The target is UPF0201 protein A3K60_05260, from Archaea.

Target sequence: MLIVRLSARCYPTESKDKVEKAIRSIFPNVKFEGDDPIHGTSSSIEMFSELLKRQRIRNAARAVLRRGTINRTTVFKLNKQVAAVGKISFSQESHALGDIEVAFESDDIDALIESVAPDTRRIDAS

Starting minibinder sequence: GEEEEDDDDEEEKLKRMYKKAERKFLKKLKKITGGSSKSEEEIEELAWDEMWEYIVKIIKRLMKEEEEQ

Every structure and binding outcome here comes from computational prediction, and none has been measured.

What happens with Trp52→Ala + Ile55→Ala, in the binder's third helix?

Prediction: This mutant scores far below the starting design, which remains the baseline. Binder Trp52 originally lies against target Lys18, Val19, Ala22, Lys80, Gln81 and Ala84, while binder Ile55 rests on Gln81. With the alanines, no reliable complex emerges. Losing so much nonpolar surface is a likely cause, though the two effects cannot be separated.

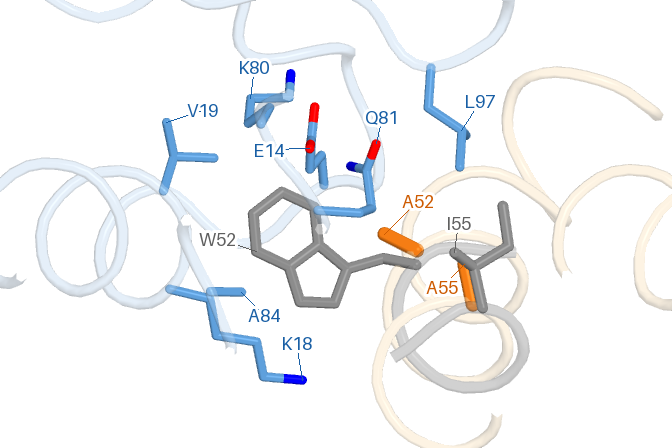
Trp52→Ala + Ile55→Ala, with old side chains in gray, new ones in orange, and target residues including Lys18, Gln81 and Ala84 in blue. Dashes in these pictures mark polar contacts in a single prediction; the text follows the consensus of the predictions, so the two can differ.

How does Ile55→Thr + Val56→Ser fare in the same helix?

Prediction: It is predicted to bind much worse, and the baseline stays. Both original side chains press against target Gln81, and the mutant has no dependable placement. Smaller, hydroxyl-bearing residues probably cover this surface poorly and cost more to remove from water.

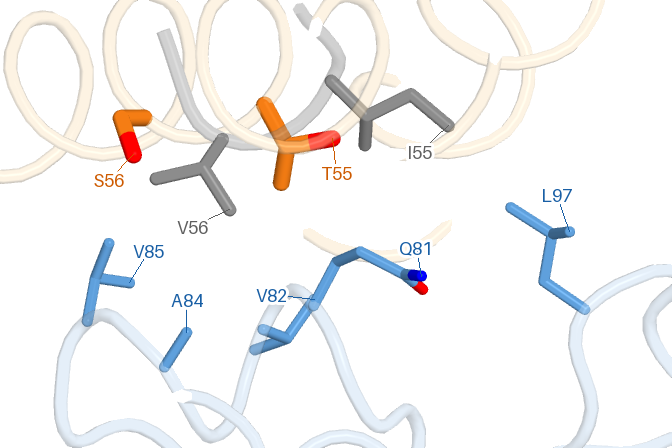
Ile55→Thr + Val56→Ser beside target Gln81, Val82 and Val85.

What about Asp6→Glu + Met51→Ser, in the opening loop and third helix?

Prediction: The calculation strongly disfavors the pair, so it is dropped. Binder Asp6 forms a salt bridge with target Arg58 and hydrogen bonds to the backbone of target Ile57 and Arg58, while binder Met51 leans on target Leu97. The mutant cannot be placed with confidence. A longer acid might misalign the loop, or serine might leave the leucine uncovered.

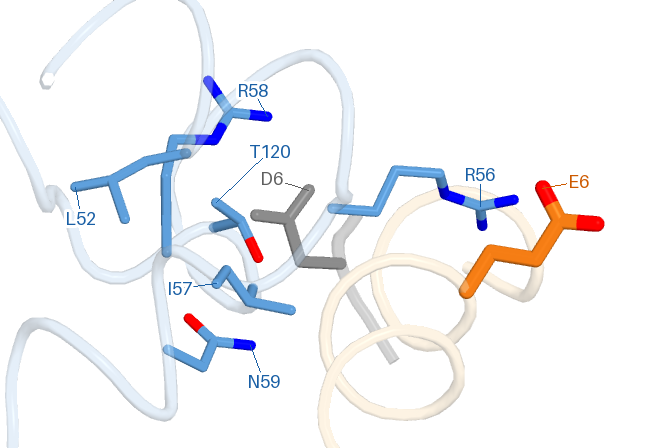
Asp6→Glu, overlaid on the baseline pose, near target Arg56, Arg58 and Thr120.

Where does Glu22→Asp + Asp49→Glu, in the first and third helices, land?

Prediction: Far below the baseline, which is unchanged. Binder Glu22 only grazes target Ala96, whereas binder Asp49 forms a salt bridge with target Lys18. Both substitutions preserve charge, yet no convincing complex results. Side-chain length may matter at position 49, or aspartate, a poorer helix former, may unsettle the first helix.

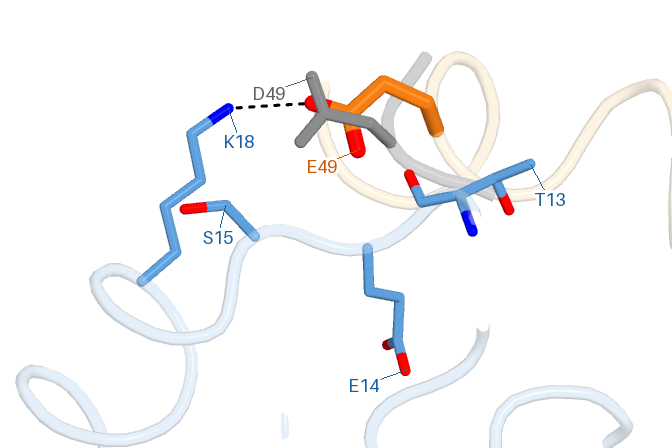
Asp49→Glu with target Thr13, Glu14, Ser15 and Lys18.

What comes of Glu11→Gln + Trp48→Gly, in the first helix and the loop before the third?

Prediction: This mutant is predicted to bind better and becomes the baseline. Binder Gln11 keeps the contacts with target Ile57 and the Phe90 backbone, and trades a hydrogen bond to target Ser89 for one to the Ile88 backbone. An amide can both donate and accept hydrogen bonds, which may suit this exposed backbone.

Binder Trp48 gives up its packing against target Tyr11, Glu14, Ala96 and Leu97. Instead, the backbones of binder Gly48 and Asp49 hydrogen-bond to target Thr13, perhaps because glycine lets the loop settle closer. Either substitution could be responsible for the gain.

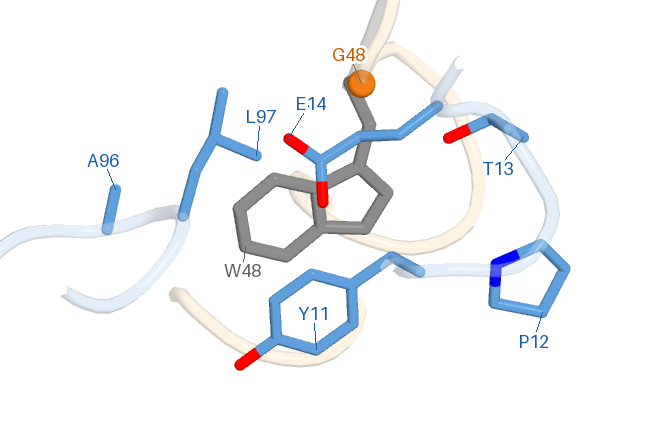
Trp48→Gly among target Tyr11, Thr13, Glu14 and Leu97.

What does the charge reversal Glu45→Arg do in the second helix?

Prediction: It is predicted to be advantageous and is carried forward. The glutamate only brushes target Thr13. Arginine lies against target Tyr11 and Ala96 and hydrogen-bonds to Tyr11 and the Ala96 backbone, while its own backbone bonds to Thr13. Its reach and hydrogen-bond donors plausibly outweigh losses elsewhere, including the bond from binder Gly48 to target Thr13.

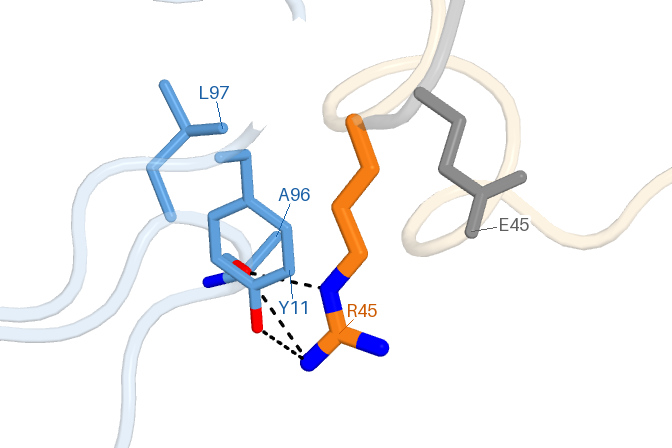
Glu45→Arg near target Tyr11, Ala96 and Leu97, with the old binder overlaid on the new pose.

How about Asp7→Glu + Glu10→Gln, in the opening loop and first helix?

Prediction: The pair scores about level with the baseline and is not kept. Binder Asp7 shares a backbone hydrogen bond with target Arg56, whereas glutamate extends along target Arg56 to Asn59 and bonds to the backbone of Arg58, Asn59 and Ala60. Binder Glu5 and Asp6 lose contacts with Arg56, possibly cancelling that gain. Position 10 stays peripheral.

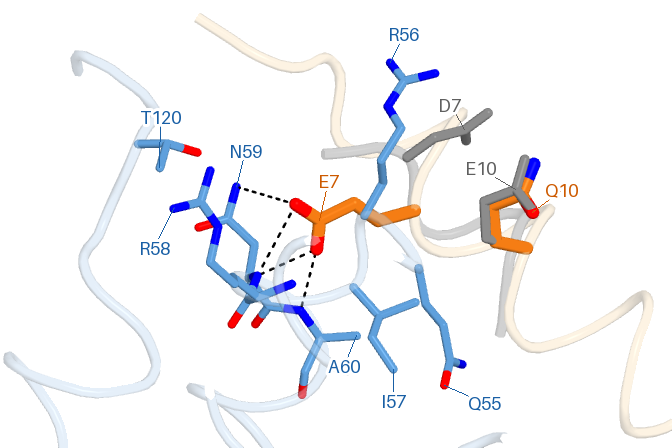
Asp7→Glu + Glu10→Gln along the target stretch from Gln55 to Ala60.

What is the effect of Glu3→Tyr + Glu4→Ala, near the binder's N-terminus?

Prediction: These substitutions are predicted to be tolerated, with no real gain, so the baseline holds. Position 3 only skims the target's C-terminal tail with either side chain. Alanine removes the salt bridge from binder Glu4 to target Arg56, suggesting that this pairing is dispensable, although new contacts from binder Glu10 to target Gln55 and Lys87 may compensate.

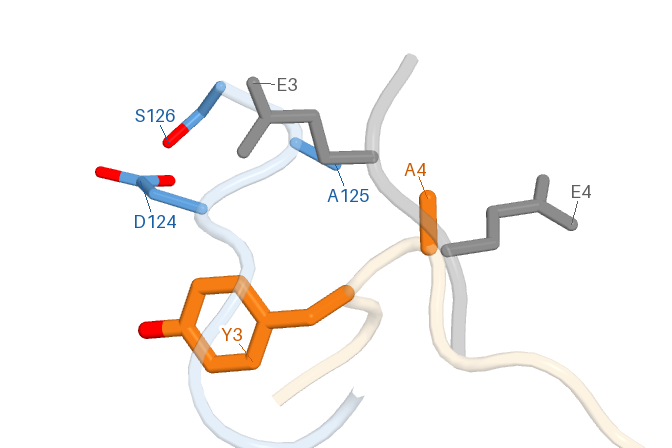
Glu3→Tyr + Glu4→Ala near target Asp124, Ala125 and Ser126, with the old binder overlaid on the new pose.

And Asp7→Glu by itself?

Prediction: Computed binding is essentially unchanged, and aspartate stays. The backbone bond to target Arg56 gives way to packing against it and a hydrogen bond to target Thr120. Binder Glu5 and Asp6 again lose contacts, so the loop seems to have several comparable arrangements.

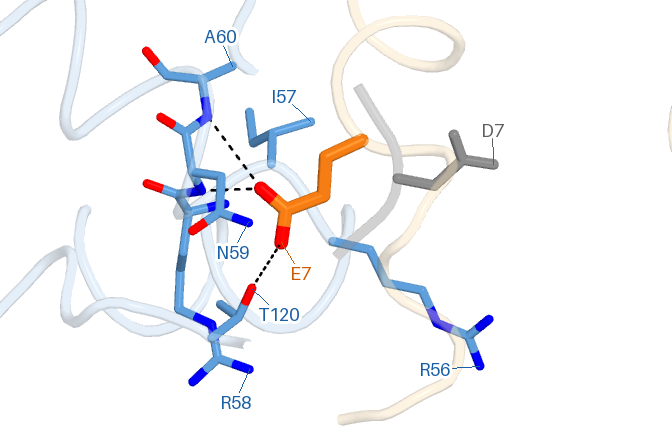
Asp7→Glu beside target Arg56, Asn59 and Thr120.

What follows from Met51→Phe + Trp52→Ser in the third helix?

Prediction: The calculation favors this mutant, making it the new baseline. Position 51 moves from target Leu97 to Gln81, and binder Ser52 replaces the tryptophan's broad packing with a hydrogen bond to that same glutamine. Binder Arg45 also shifts its packing from target Ala96 to Leu97.

Tryptophan is therefore not required at 52, despite its large footprint. An aromatic ring and a small polar neighbor may together fit target Gln81 better, but neither substitution is tested alone.

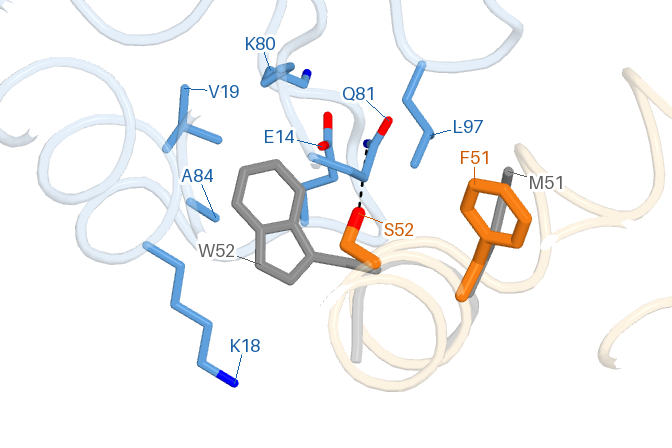
Met51→Phe + Trp52→Ser with target Lys18, Gln81, Ala84 and Leu97.

How does the opening loop respond to Glu3→Asn + Glu5→Pro?

Prediction: The mutant roughly ties with the baseline and is set aside. Position 3 has no lasting target contact before or after. Proline settles against target Arg56, which the glutamate only grazes, but this apparently adds little.

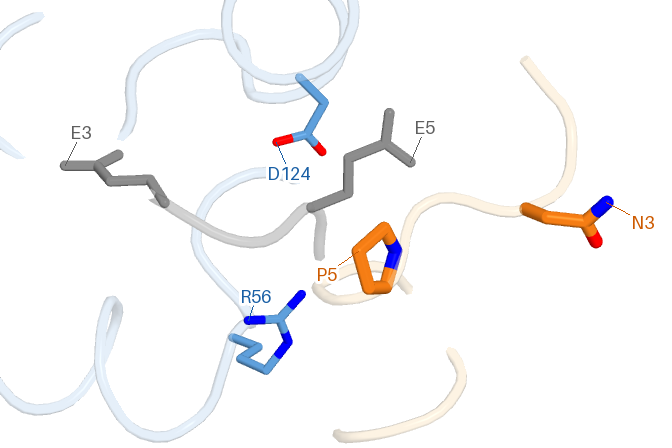
Glu3→Asn + Glu5→Pro near target Arg56 and Asp124, with the old binder overlaid on the new pose.

What does Val56→Ala do in the third helix?

Prediction: It is predicted to be neutral, and valine is retained. Binder Val56 sits against target Ala84 and Val85, while alanine hardly reaches Val85. This tolerance hints that the earlier Ile55→Thr + Val56→Ser result reflects position 55 or serine's polarity, although the baseline has since changed.

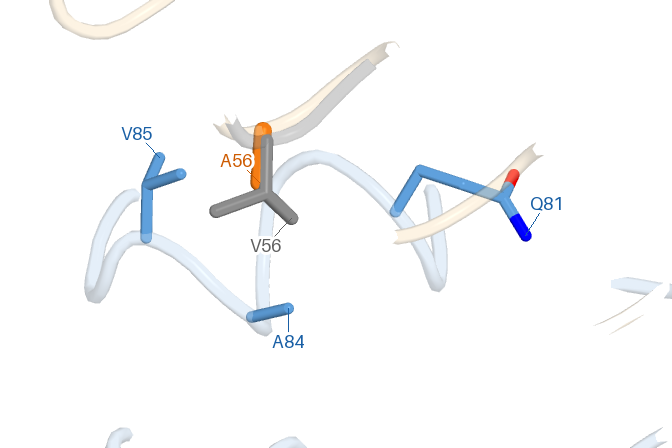
Val56→Ala opposite target Gln81, Ala84 and Val85.

Where does Gln11→Trp + Phe51→Thr, in the first and third helices, leave the design?

Prediction: The combination is predicted to be severely damaging and is discarded. In the baseline, binder Gln11 bonds to the backbone of target Ile88 and Phe90, and binder Phe51 covers target Gln81. The mutant yields no trustworthy complex. Tryptophan may be too bulky for the amide's site, while threonine offers less nonpolar surface and is less suited to a helix.

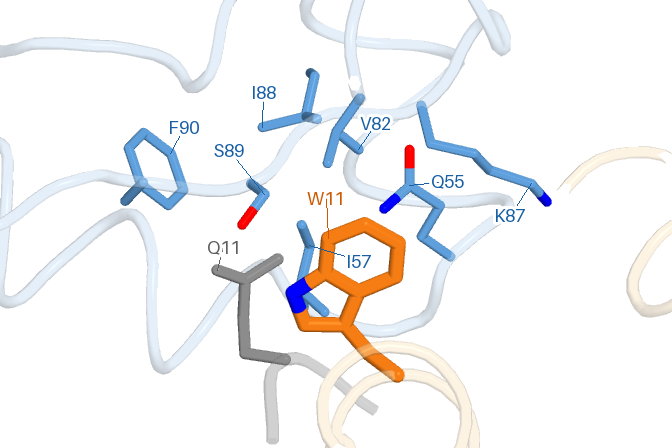
Gln11→Trp, overlaid on the baseline pose, among target Ile57, Ile88 and Phe90.

What about Lys60→Arg, farther along the third helix?

Prediction: It scores on a par with the baseline and is not adopted. Lysine makes only glancing contact with target Val85, while arginine hydrogen-bonds to the backbone of target Ala84. Competition from water may leave that bond with little net value.

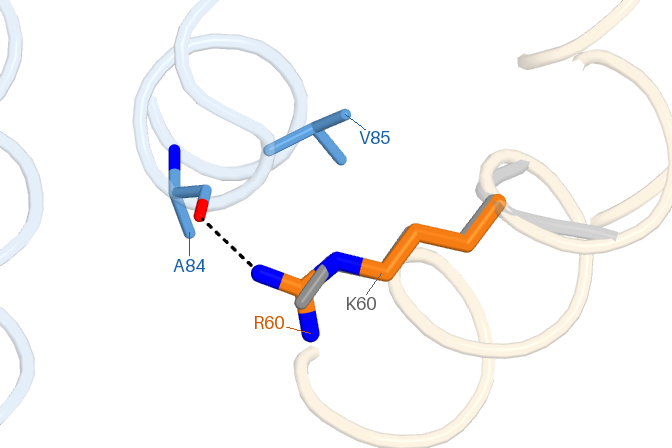
Lys60→Arg next to target Ala84 and Val85.

How does Glu5→Pro fare alone?

Prediction: The calculation shows no clear preference, so glutamate remains. Faint contacts with target Arg56 and Thr120 are replaced by a hydrogen bond from the proline's backbone to Arg56. This loop position does not appear to need a negative charge.

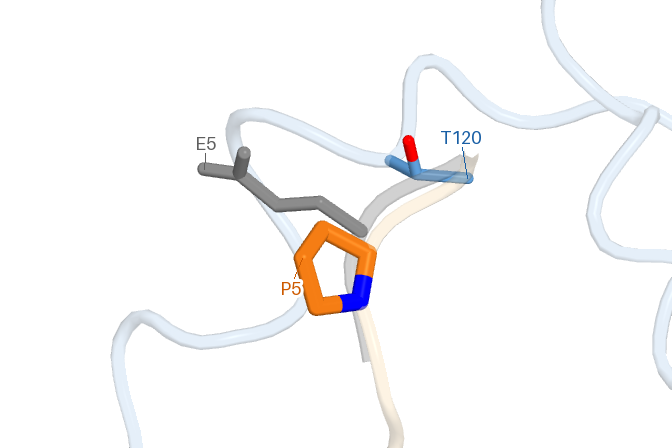
Glu5→Pro with target Thr120.

What happens with Asp6→Met + Glu41→Ser, in the opening loop and second helix?

Prediction: This mutant is predicted to bind about as well as the baseline, which stands. Methionine loses the aspartate's salt bridge and hydrogen bond with target Arg58, and serine largely withdraws from target Ala96. New contacts may compensate, as binder Asp7 engages target Ile57 and Asn59 and binder Phe51 reaches target Leu97. Since Asp6 is replaceable here, Met51→Ser becomes the likelier, though unproven, cause of the earlier Asp6→Glu + Met51→Ser result.

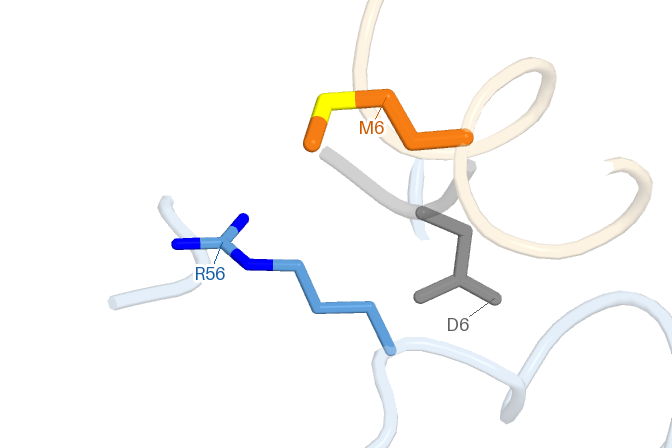
Asp6→Met near target Arg56, with the old binder overlaid on the new pose.

The best design overall carries Glu11→Gln + Glu45→Arg + Trp48→Gly + Met51→Phe + Trp52→Ser. It is predicted to bind far better than the starting design, with a confidently modelled interface.

Final sequence: GEEEEDDDDEQEKLKRMYKKAERKFLKKLKKITGGSSKSEEEIERLAGDEFSEYIVKIIKRLMKEEEEQ

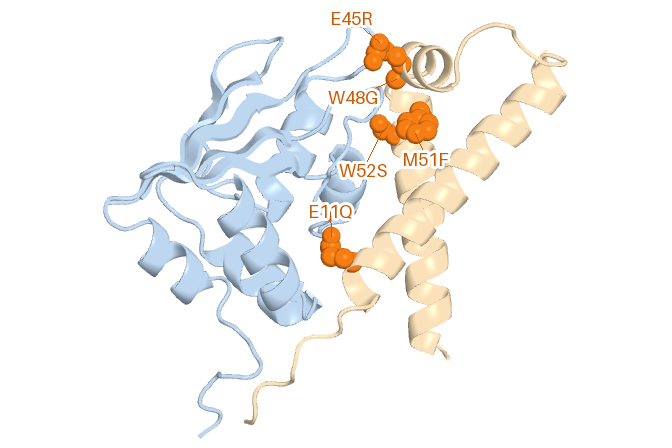
The final complex, with the target in pale blue, the binder in pale orange and side chains that differ from the start as orange spheres.

For this target, the predictions favor a binder that hydrogen-bonds to exposed loop backbone. Binder Gln11 offers an amide to target Ile88 and Phe90, and binder Arg45 extends a long donor side chain to target Tyr11 and Ala96. Glycine at binder position 48, favored together with Gln11, may help the neighboring Asp49 reach target Thr13, Ser15 and Lys18. Binder Glu53 also pairs with that lysine.

Around target Gln81, the predictions favor substantial nonpolar side chains at binder positions 51 and 55, with a small hydrogen-bonding serine at 52 when phenylalanine occupies 51. Binder Leu14 on target Val82, binder Tyr18 on target Asn79 and His95, and binder Val56, Ile59 and Met63 on target Val85 extend the packing, though only position 56 is varied among these.

The calculation disfavors mutants with small or polar residues at 51 or 55, tryptophan at 11, or the exchanged acids at 22 and 49. Each warning comes from paired substitutions, so individual blame is uncertain. Most changes to the opening loop, and those tried singly at 56 and 60, leave predicted binding where it is, even when they add a contact.